The target is an NTF2 fold immunity protein from Pseudomonadota.

Target sequence: MTPAERLTAFIADMLQWEVSLDEQRRAQKGAHDSSLIEQINKEAREKLGRIFSDHLSASAIATKAQSRLDLLNTGRPPEFAQQVLADTESHTGKTTYIETFREKGHLAPRRRYALVMENDEPKIDAVYAWRDSAGQWAKQDSI

Starting nanobody, numbered sequentially along the chain: QVQLQESGGGLVQPGGSLRLSCAASGTTDSIFFMGWYRQAPGKERELVASIVDDGRIAYAESVEGRFTISRDNVKNTLYLQMNSLKPEDTAMYYCRDLFSTSWGQGTQVTVSS

Predicted starting complex, target first:
């Protein structure tokens, strides 16, 4: 599996997770059953844990996964409706960088993912957002 | 849903060894990731070592080559074998899984002459 294939698979899995969770929440809007809402969140957390264990480096899981797991945030349009720009692939040391782009509706449409090799497989280690006002990449505390 | 209990800390001399244990109980079907963290007095908590359910491992640079993380899936127990201990390894050590929402009491490791 190439770094670009890893990132593409991660973005696809996250998009499916995000859209599915959003649809389940919308179906329960106005419902007064807190135990059903807790079950939806529990299942979403477990699916997300599987996605993270499959695609993230061991370090990224340990240090950058918690906020997403706690918040289970979803967006409209979806945050993970991202286009992987394979032609942006670059290498610095042992790290591969690949950019993504997300169309309209968001403040930071450009991102850059860092990938590292673990057991001969590329894994996502960090994400950066381009900040137009600063003219620089800002490392995100959370994936 | 998963309950974790640290043990195995103690007082050792520089160059000594300890083995920490983290016993998991409760519902263990969704353990994708486990990690050891530590906090020294006056410092922030930091990752020491972690293991993913597919066997991938990460270590902090300060412990690589000296510490070994392992997991016994039959006993649902995470271990940290700590060799060549230095005074700077003195800290409270904690284990967590991916879904932990709070820190346990931890287990104290003290390395002093």
């Amino acid at each position: 599996m190439t770094p670009a294939e890893r990132l593409t698979a991660f973005i696809a899995d996250m998009l499916q997770w995000e859209v599915s969770l959003d649809e389940q929440r919308r179906a329960q809007k106005g419902a007064h059953d807190s135990s059903l809402i807790e079950q939806i969140n529990k299942e979403a957390r477990e699916k997300l844990g599987r996605i993270f264990s499959d695609h993230l480096s061991a370090s990224a899981i340990a240090t950058k996964a918690q906020s997403r797991l706690d918040l289970l945030n979803t967006g409209r349009p979806p945050e993970f409706a991202q286009q992987v720009l394979a032609d942006t692939e670059s290498h610095t040391g042992k790290t591969t960088y690949i950019e993504t782009f997300r169309e309209k509706g968001h403040l930071a449409p450009r991102r850059r993912y860092a990938l590292v090799m673990e057991n001969d497989e590329p894994k996502i280690d960090a994400v950066y957002a381009w900040r137009d006002s600063a003219g620089q990449w800002a490392k995100q505390d959370s994936i | 849903q998963v309950q974790l209990q640290e043990s195995g800390g103690g007082l050792v001399q520089p160059g000594g060894s300890l083995r920490l244990s983290c016993a998991a109980s409760g519902t263990t079907d969704s353990i994708f990731f486990m990690g050891w963290y530590r906090q020294a007095p006056g410092k922030e908590r930091e990752l020491v070592a972690s293991i993913v359910d597919d066997g991938r491992i990460a270590y902090a640079e300060s412990v690589e080559g000296r510490f070994t993380i392992s997991r016994d899936n039959v006993k649902n127990t995470l271990y940290l074998q700590m060799n060549s201990l230095k005074p700077e390894d003195t800290a409270m050590y904690y284990c967590r899984d991916l879904f932990s929402t709070s820190w346990g009491q931890g287990t104290q490791v003290t390395v002093s002459s």

All structures and outcomes described here come from computation rather than experiment.

## Round 1: CDR2 and CDR3

What does S50V+F99L do to the starting nanobody?

The pair is computed to be favorable and becomes the working design. V50 rests against the target's A62, which serine only grazed, while L99 keeps the phenylalanine's contacts with target R45, E46, G49 and L69. The binder's F33 also shifts from target A62 toward G49, F52 and S53. Better nonpolar packing may explain the gain, but neither swap can be credited alone.

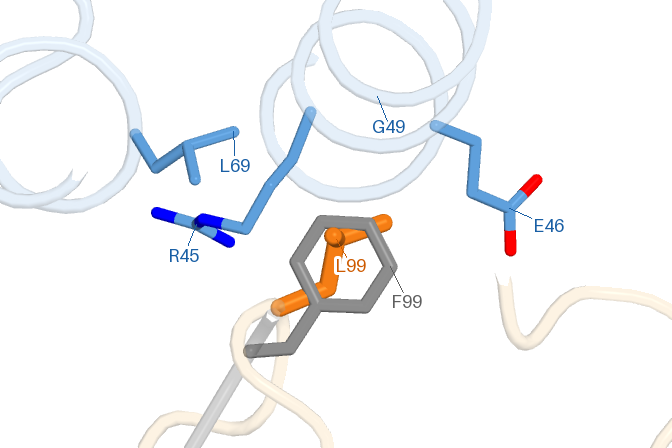
F99L beside target R45, E46, G49 and L69, with the old side chain in gray, the new one in orange and target residues in blue. Dashes in these pictures mark polar contacts in a single prediction; some don't hold up in repeat predictions, and the text doesn't count them.

## Round 2: Position 53

What happens when D53R reverses a charge in CDR2?

Predicted binding is essentially unchanged, and D53 stays. The aspartate forms a salt bridge with target R50 and a hydrogen bond with target S53, whereas arginine finds no lasting partner. Those polar bonds may bring little net benefit, perhaps because water competes for them.

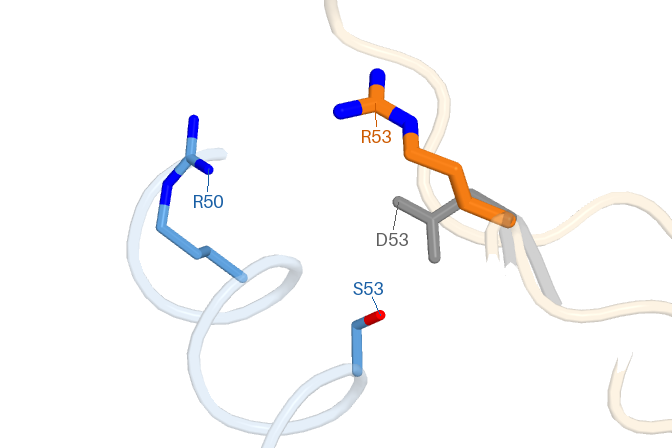
D53R with target R50 and S53.

## Round 3: Position 30

How does S30I in CDR1 fare?

It comes out ahead in the prediction and is carried forward. Serine lay against target E46, while isoleucine only brushes target R50, so direct contact hardly explains the gain. The effect may be indirect: the binder's neighboring D29 gains a salt bridge with target K42, though it also approaches the like-charged E46.

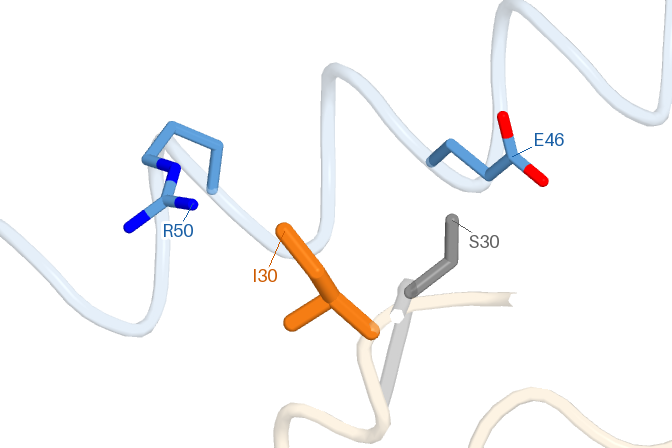
S30I with target E46 and R50.

## Round 4: Position 99

What follows from L99Y in CDR3?

Predicted binding is sharply reduced, so leucine stays. Tyrosine hydrogen-bonds to target E46 but gives up leucine's contacts with R45 and L69. The binder's F33 also loses target F52 and S53, and its L98 loses a backbone hydrogen bond to target Q66. Accommodating the hydroxyl may pull the loop away from a better nonpolar fit.

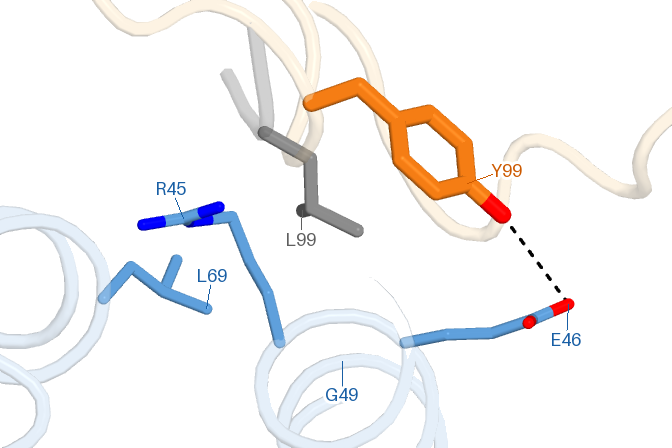
L99Y among target R45, E46, G49 and L69.

## Round 5: Position 32

Does F32L, from aromatic to aliphatic, make a difference?

The two come out about level in the prediction, and F32 is kept. Leucine still covers target G49 and R50, although it no longer reaches E46. A smaller hydrophobic side chain appears able to do much of the ring's job.

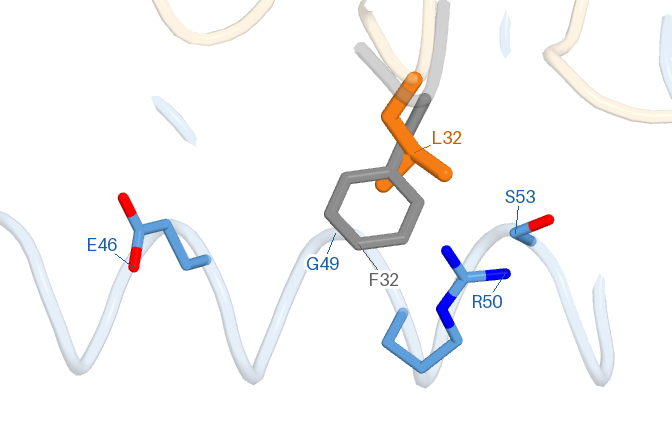
F32L beside target E46, G49, R50 and S53.

## Round 6: Position 58

What does the added bulk of A58Y do in the binder's CDR2?

It is predicted to stabilize the complex and joins the working design. The binder's alanine reached only the target's own A58, whereas tyrosine extends along that helix to S59, A62 and T63 as well. These small side chains plausibly leave room for a broad ring to lie close. A salt bridge also appears between binder R96 and target D70.

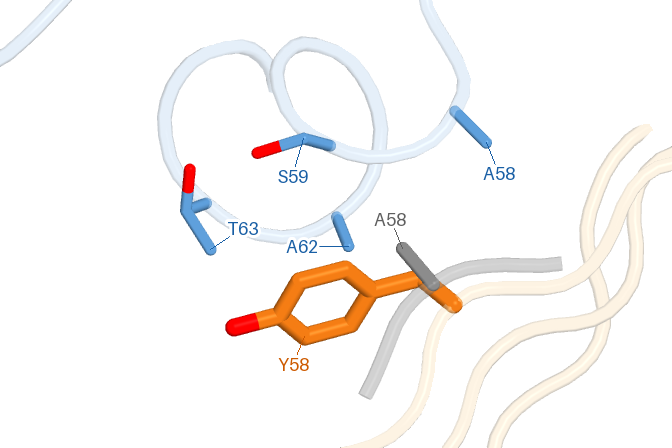
The binder's A58Y against target A58, S59, A62 and T63.

## Round 7: Position 33

How does the interface respond to F33R in CDR1?

The swap is strongly disfavored by the calculation and is dropped. Phenylalanine sits among target G49, F52, S53, I61 and L69, a largely nonpolar patch where arginine makes no stable contact. The patch probably offers too little compensation for stripping water from a charged group. The salt bridge from binder D29 to target K42 goes too.

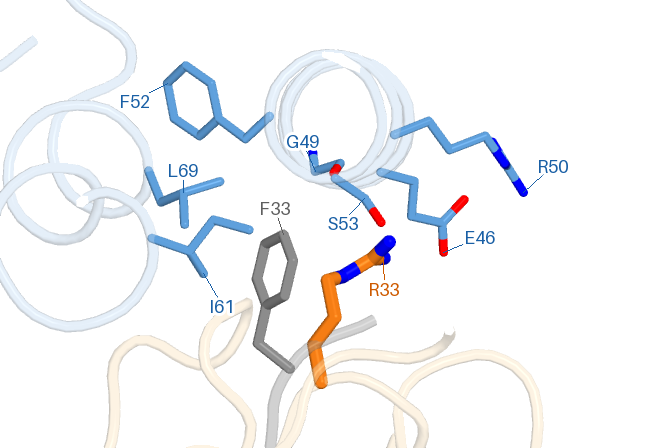
F33R with target residues including G49, F52, S53, I61 and L69.

## Round 8: Position 32

What about a small polar residue, with F32S?

This is computed to be highly unfavorable, and F32 remains. Serine holds none of the ring's contacts with target E46, G49 and R50. Nearby, binder D29 loses target K42 and binder F33 loses target F52. Since leucine was tolerated, the position seems to need hydrophobic bulk, aromatic or not, to cover the surface left open by the target's glycine.

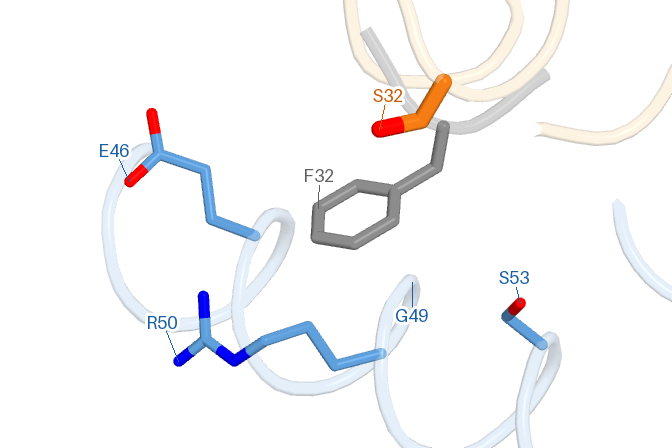
F32S beside target E46, G49, R50 and S53.

## Round 9: Position 98

What comes of removing a CDR3 side chain with L98G?

Predicted binding is about the same, and the working design keeps L98. Leucine leans on target Q66 and hydrogen-bonds to it through the backbone, while glycine only skims Q66 and L69. Either those contacts matter little, or new ones offset their loss, such as binder V52 meeting target S53 and A58.

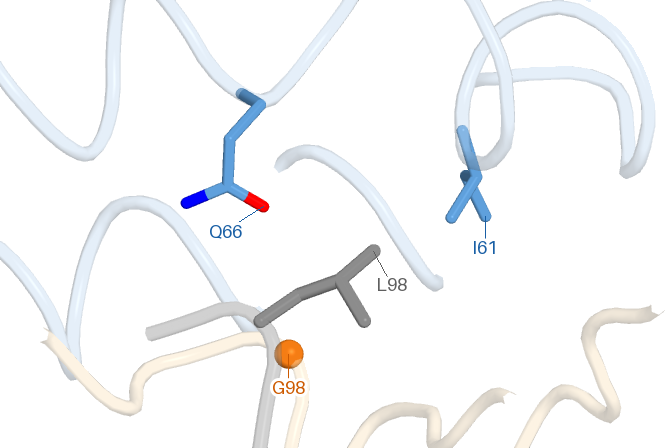
L98G with target I61 and Q66.

## Round 10: Position 29

What is the effect of removing a charge with D29Q?

The swap is computed to be roughly neutral and is not adopted. Aspartate pairs with target K42 but also sits near the negative E46. Glutamine has only a glancing contact with E46, so the lost attraction and the relieved repulsion may cancel.

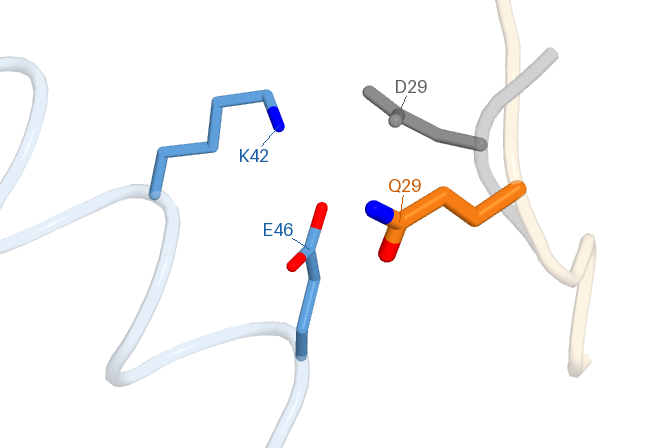
D29Q with target K42 and E46.

## Round 11: CDR1 and CDR3

How does F33W+R96N compare with the working design?

It comes out far behind in the prediction, and neither swap is kept. Tryptophan retains target G49, F52, I61 and L69 but loses S53, and asparagine gives up arginine's salt bridge to target D70. The larger ring may fit less well, the missing charge pair may be costly, or both.

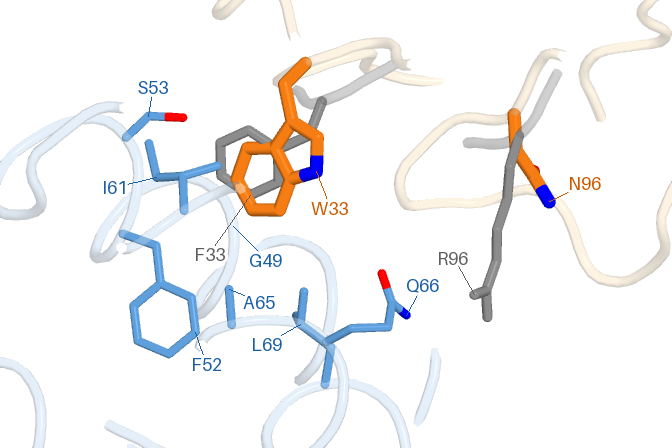
F33W+R96N with target residues including G49, F52, S53, I61, Q66 and L69.

## Round 12: Position 33

What does a smaller ring do, in F33H?

Predicted binding is reduced, so F33 stays. Histidine hydrogen-bonds to the backbone of target G49 and still meets S53 and I61, but loses F52 and L69. The new bond apparently does not repay the lost hydrophobic contact.

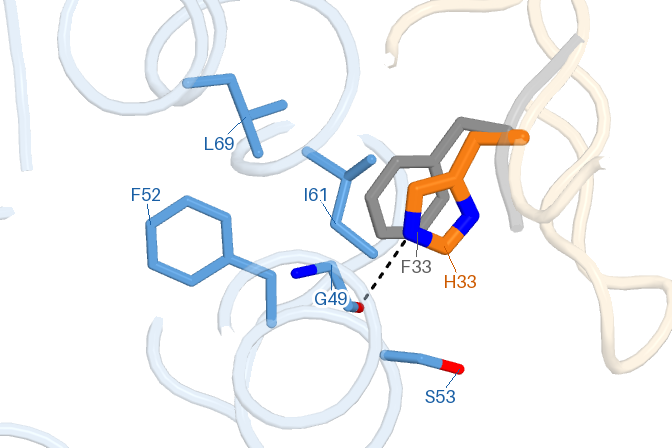
F33H among target G49, F52, S53, I61 and L69.

## Round 13: Position 33

And what if F33Y adds a hydroxyl to the ring?

It is predicted to destabilize the complex and is set aside. Tyrosine hydrogen-bonds to the backbone of target G49 and S53 and keeps most of phenylalanine's contacts, but not the one with F52. As with histidine, a polar group seems to suit this patch poorly even when it finds partners.

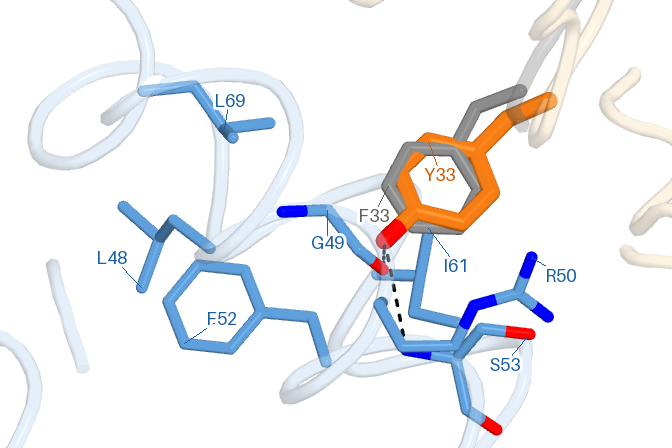
F33Y with target residues including G49, F52, S53, I61 and L69.

## Round 14: Position 29

Where does D29G leave the design?

Predicted binding is effectively unchanged, and D29 is retained. Glycine has no persistent contact with the target, losing both the bridge to K42 and the proximity to E46. Together with the glutamine result, this suggests that the side chain contributes little overall.

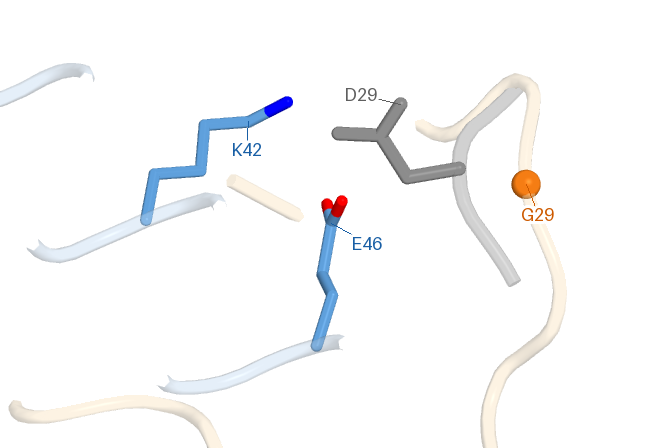
D29G with target K42 and E46.

## Round 15: CDR2 and CDR3

What happens with I57T+L99F, which restores a starting phenylalanine?

The calculation shows no real preference, so the working design stands. The binder's residue 57 only grazes target A58 in either form. F99 meets target R45 and L69 as leucine does, and adds G49. Both nonpolar residues appear acceptable at 99, although the paired swap could mask a difference.

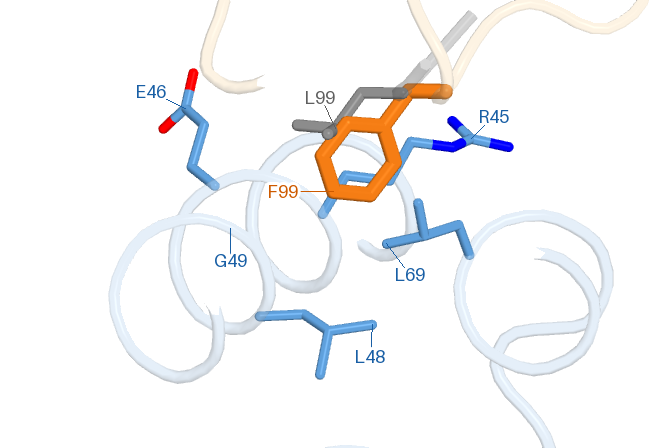
L99F beside target R45, E46, L48, G49 and L69.

## Round 16: Positions 96 and 98

How does R96Q+L98G play out in CDR3?

The pair is disfavored by the calculation and is discarded. The salt bridge to target D70 and the backbone hydrogen bond to target Q66 both disappear, leaving only faint contacts at these positions. Because L98G alone was about neutral, R96Q is the likelier cause, though the two losses may compound.

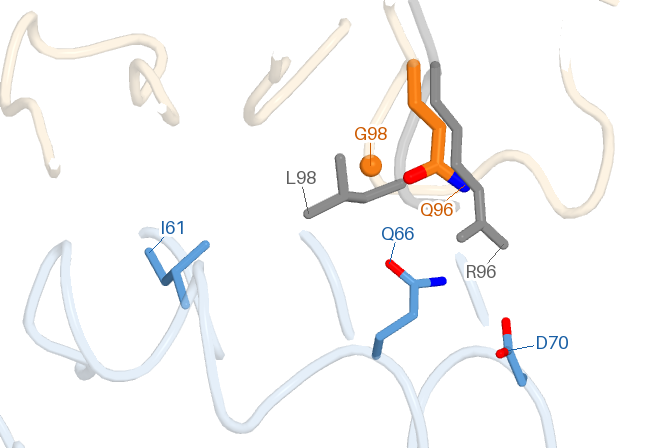
R96Q+L98G with target I61, Q66 and D70.

## Round 17: Positions 53 and 58

What results from D53W+Y58V in CDR2?

The pair is predicted to destabilize the complex greatly and is not kept. Tryptophan loses aspartate's bonds to target R50 and S53. Valine reaches target A58 and S59 but not A62 or T63, and binder R96 loses its bridge to target D70. The earlier gain with tyrosine and the tolerance of D53R make position 58 a plausible cause, but neither swap is tested alone.

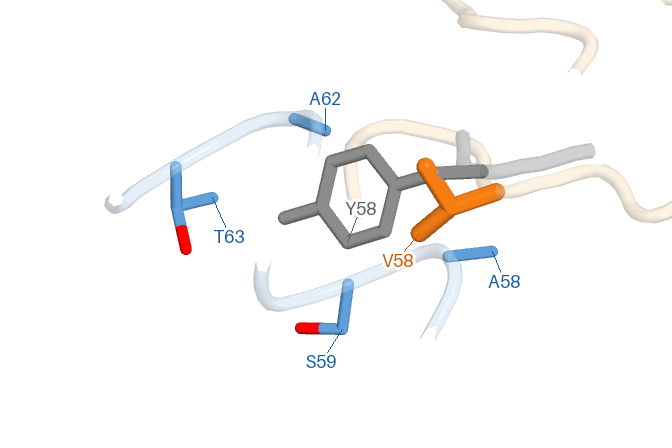
Y58V against target A58, S59, A62 and T63.

## The resulting design

The best design overall carries S30I+S50V+A58Y+F99L. It comes out far ahead of the starting nanobody in the prediction, and its interface is modelled with confidence.

Final sequence: QVQLQESGGGLVQPGGSLRLSCAASGTTDIIFFMGWYRQAPGKERELVAVIVDDGRIYYAESVEGRFTISRDNVKNTLYLQMNSLKPEDTAMYYCRDLLSTSWGQGTQVTVSS

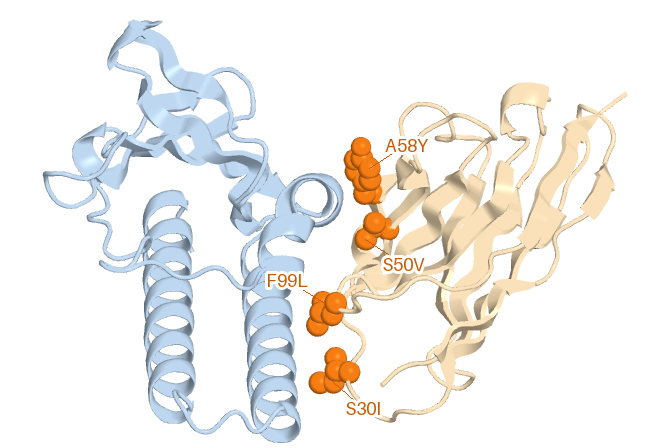
The whole final complex, with the target in pale blue, the binder in pale orange and the side chains that differ from the start as orange spheres.

## What does this target want from a binder?

The predictions chiefly favor close, largely nonpolar coverage of the target's helices. Binder position 33 is the most selective of those tested, with phenylalanine preferred against target F52, I61 and L69. Position 32 calls for a sizable hydrophobic residue, phenylalanine or leucine, over target G49 and R50. At position 58, tyrosine is favored along the target's A58 to T63 stretch. Position 99 takes leucine, and probably phenylalanine, against target R45 and L69. Isoleucine at 30 is also favored, for unclear reasons, and valine at 50 is supported only as part of a pair.

Among the charge pairs tested, binder R96 with target D70 looks most worth keeping, though the evidence comes from combined swaps. The binder's D29, D53 and L98 each tolerate the single swaps tried. Its R56 bonds to target E118 and the backbone of S53 and L56, but is never varied.

The predictions argue against charged or polar side chains at 33, a small polar residue at 32 and tyrosine at 99. At 33 and 99, new hydrogen bonds do not make up for lost hydrophobic contact in predicted binding.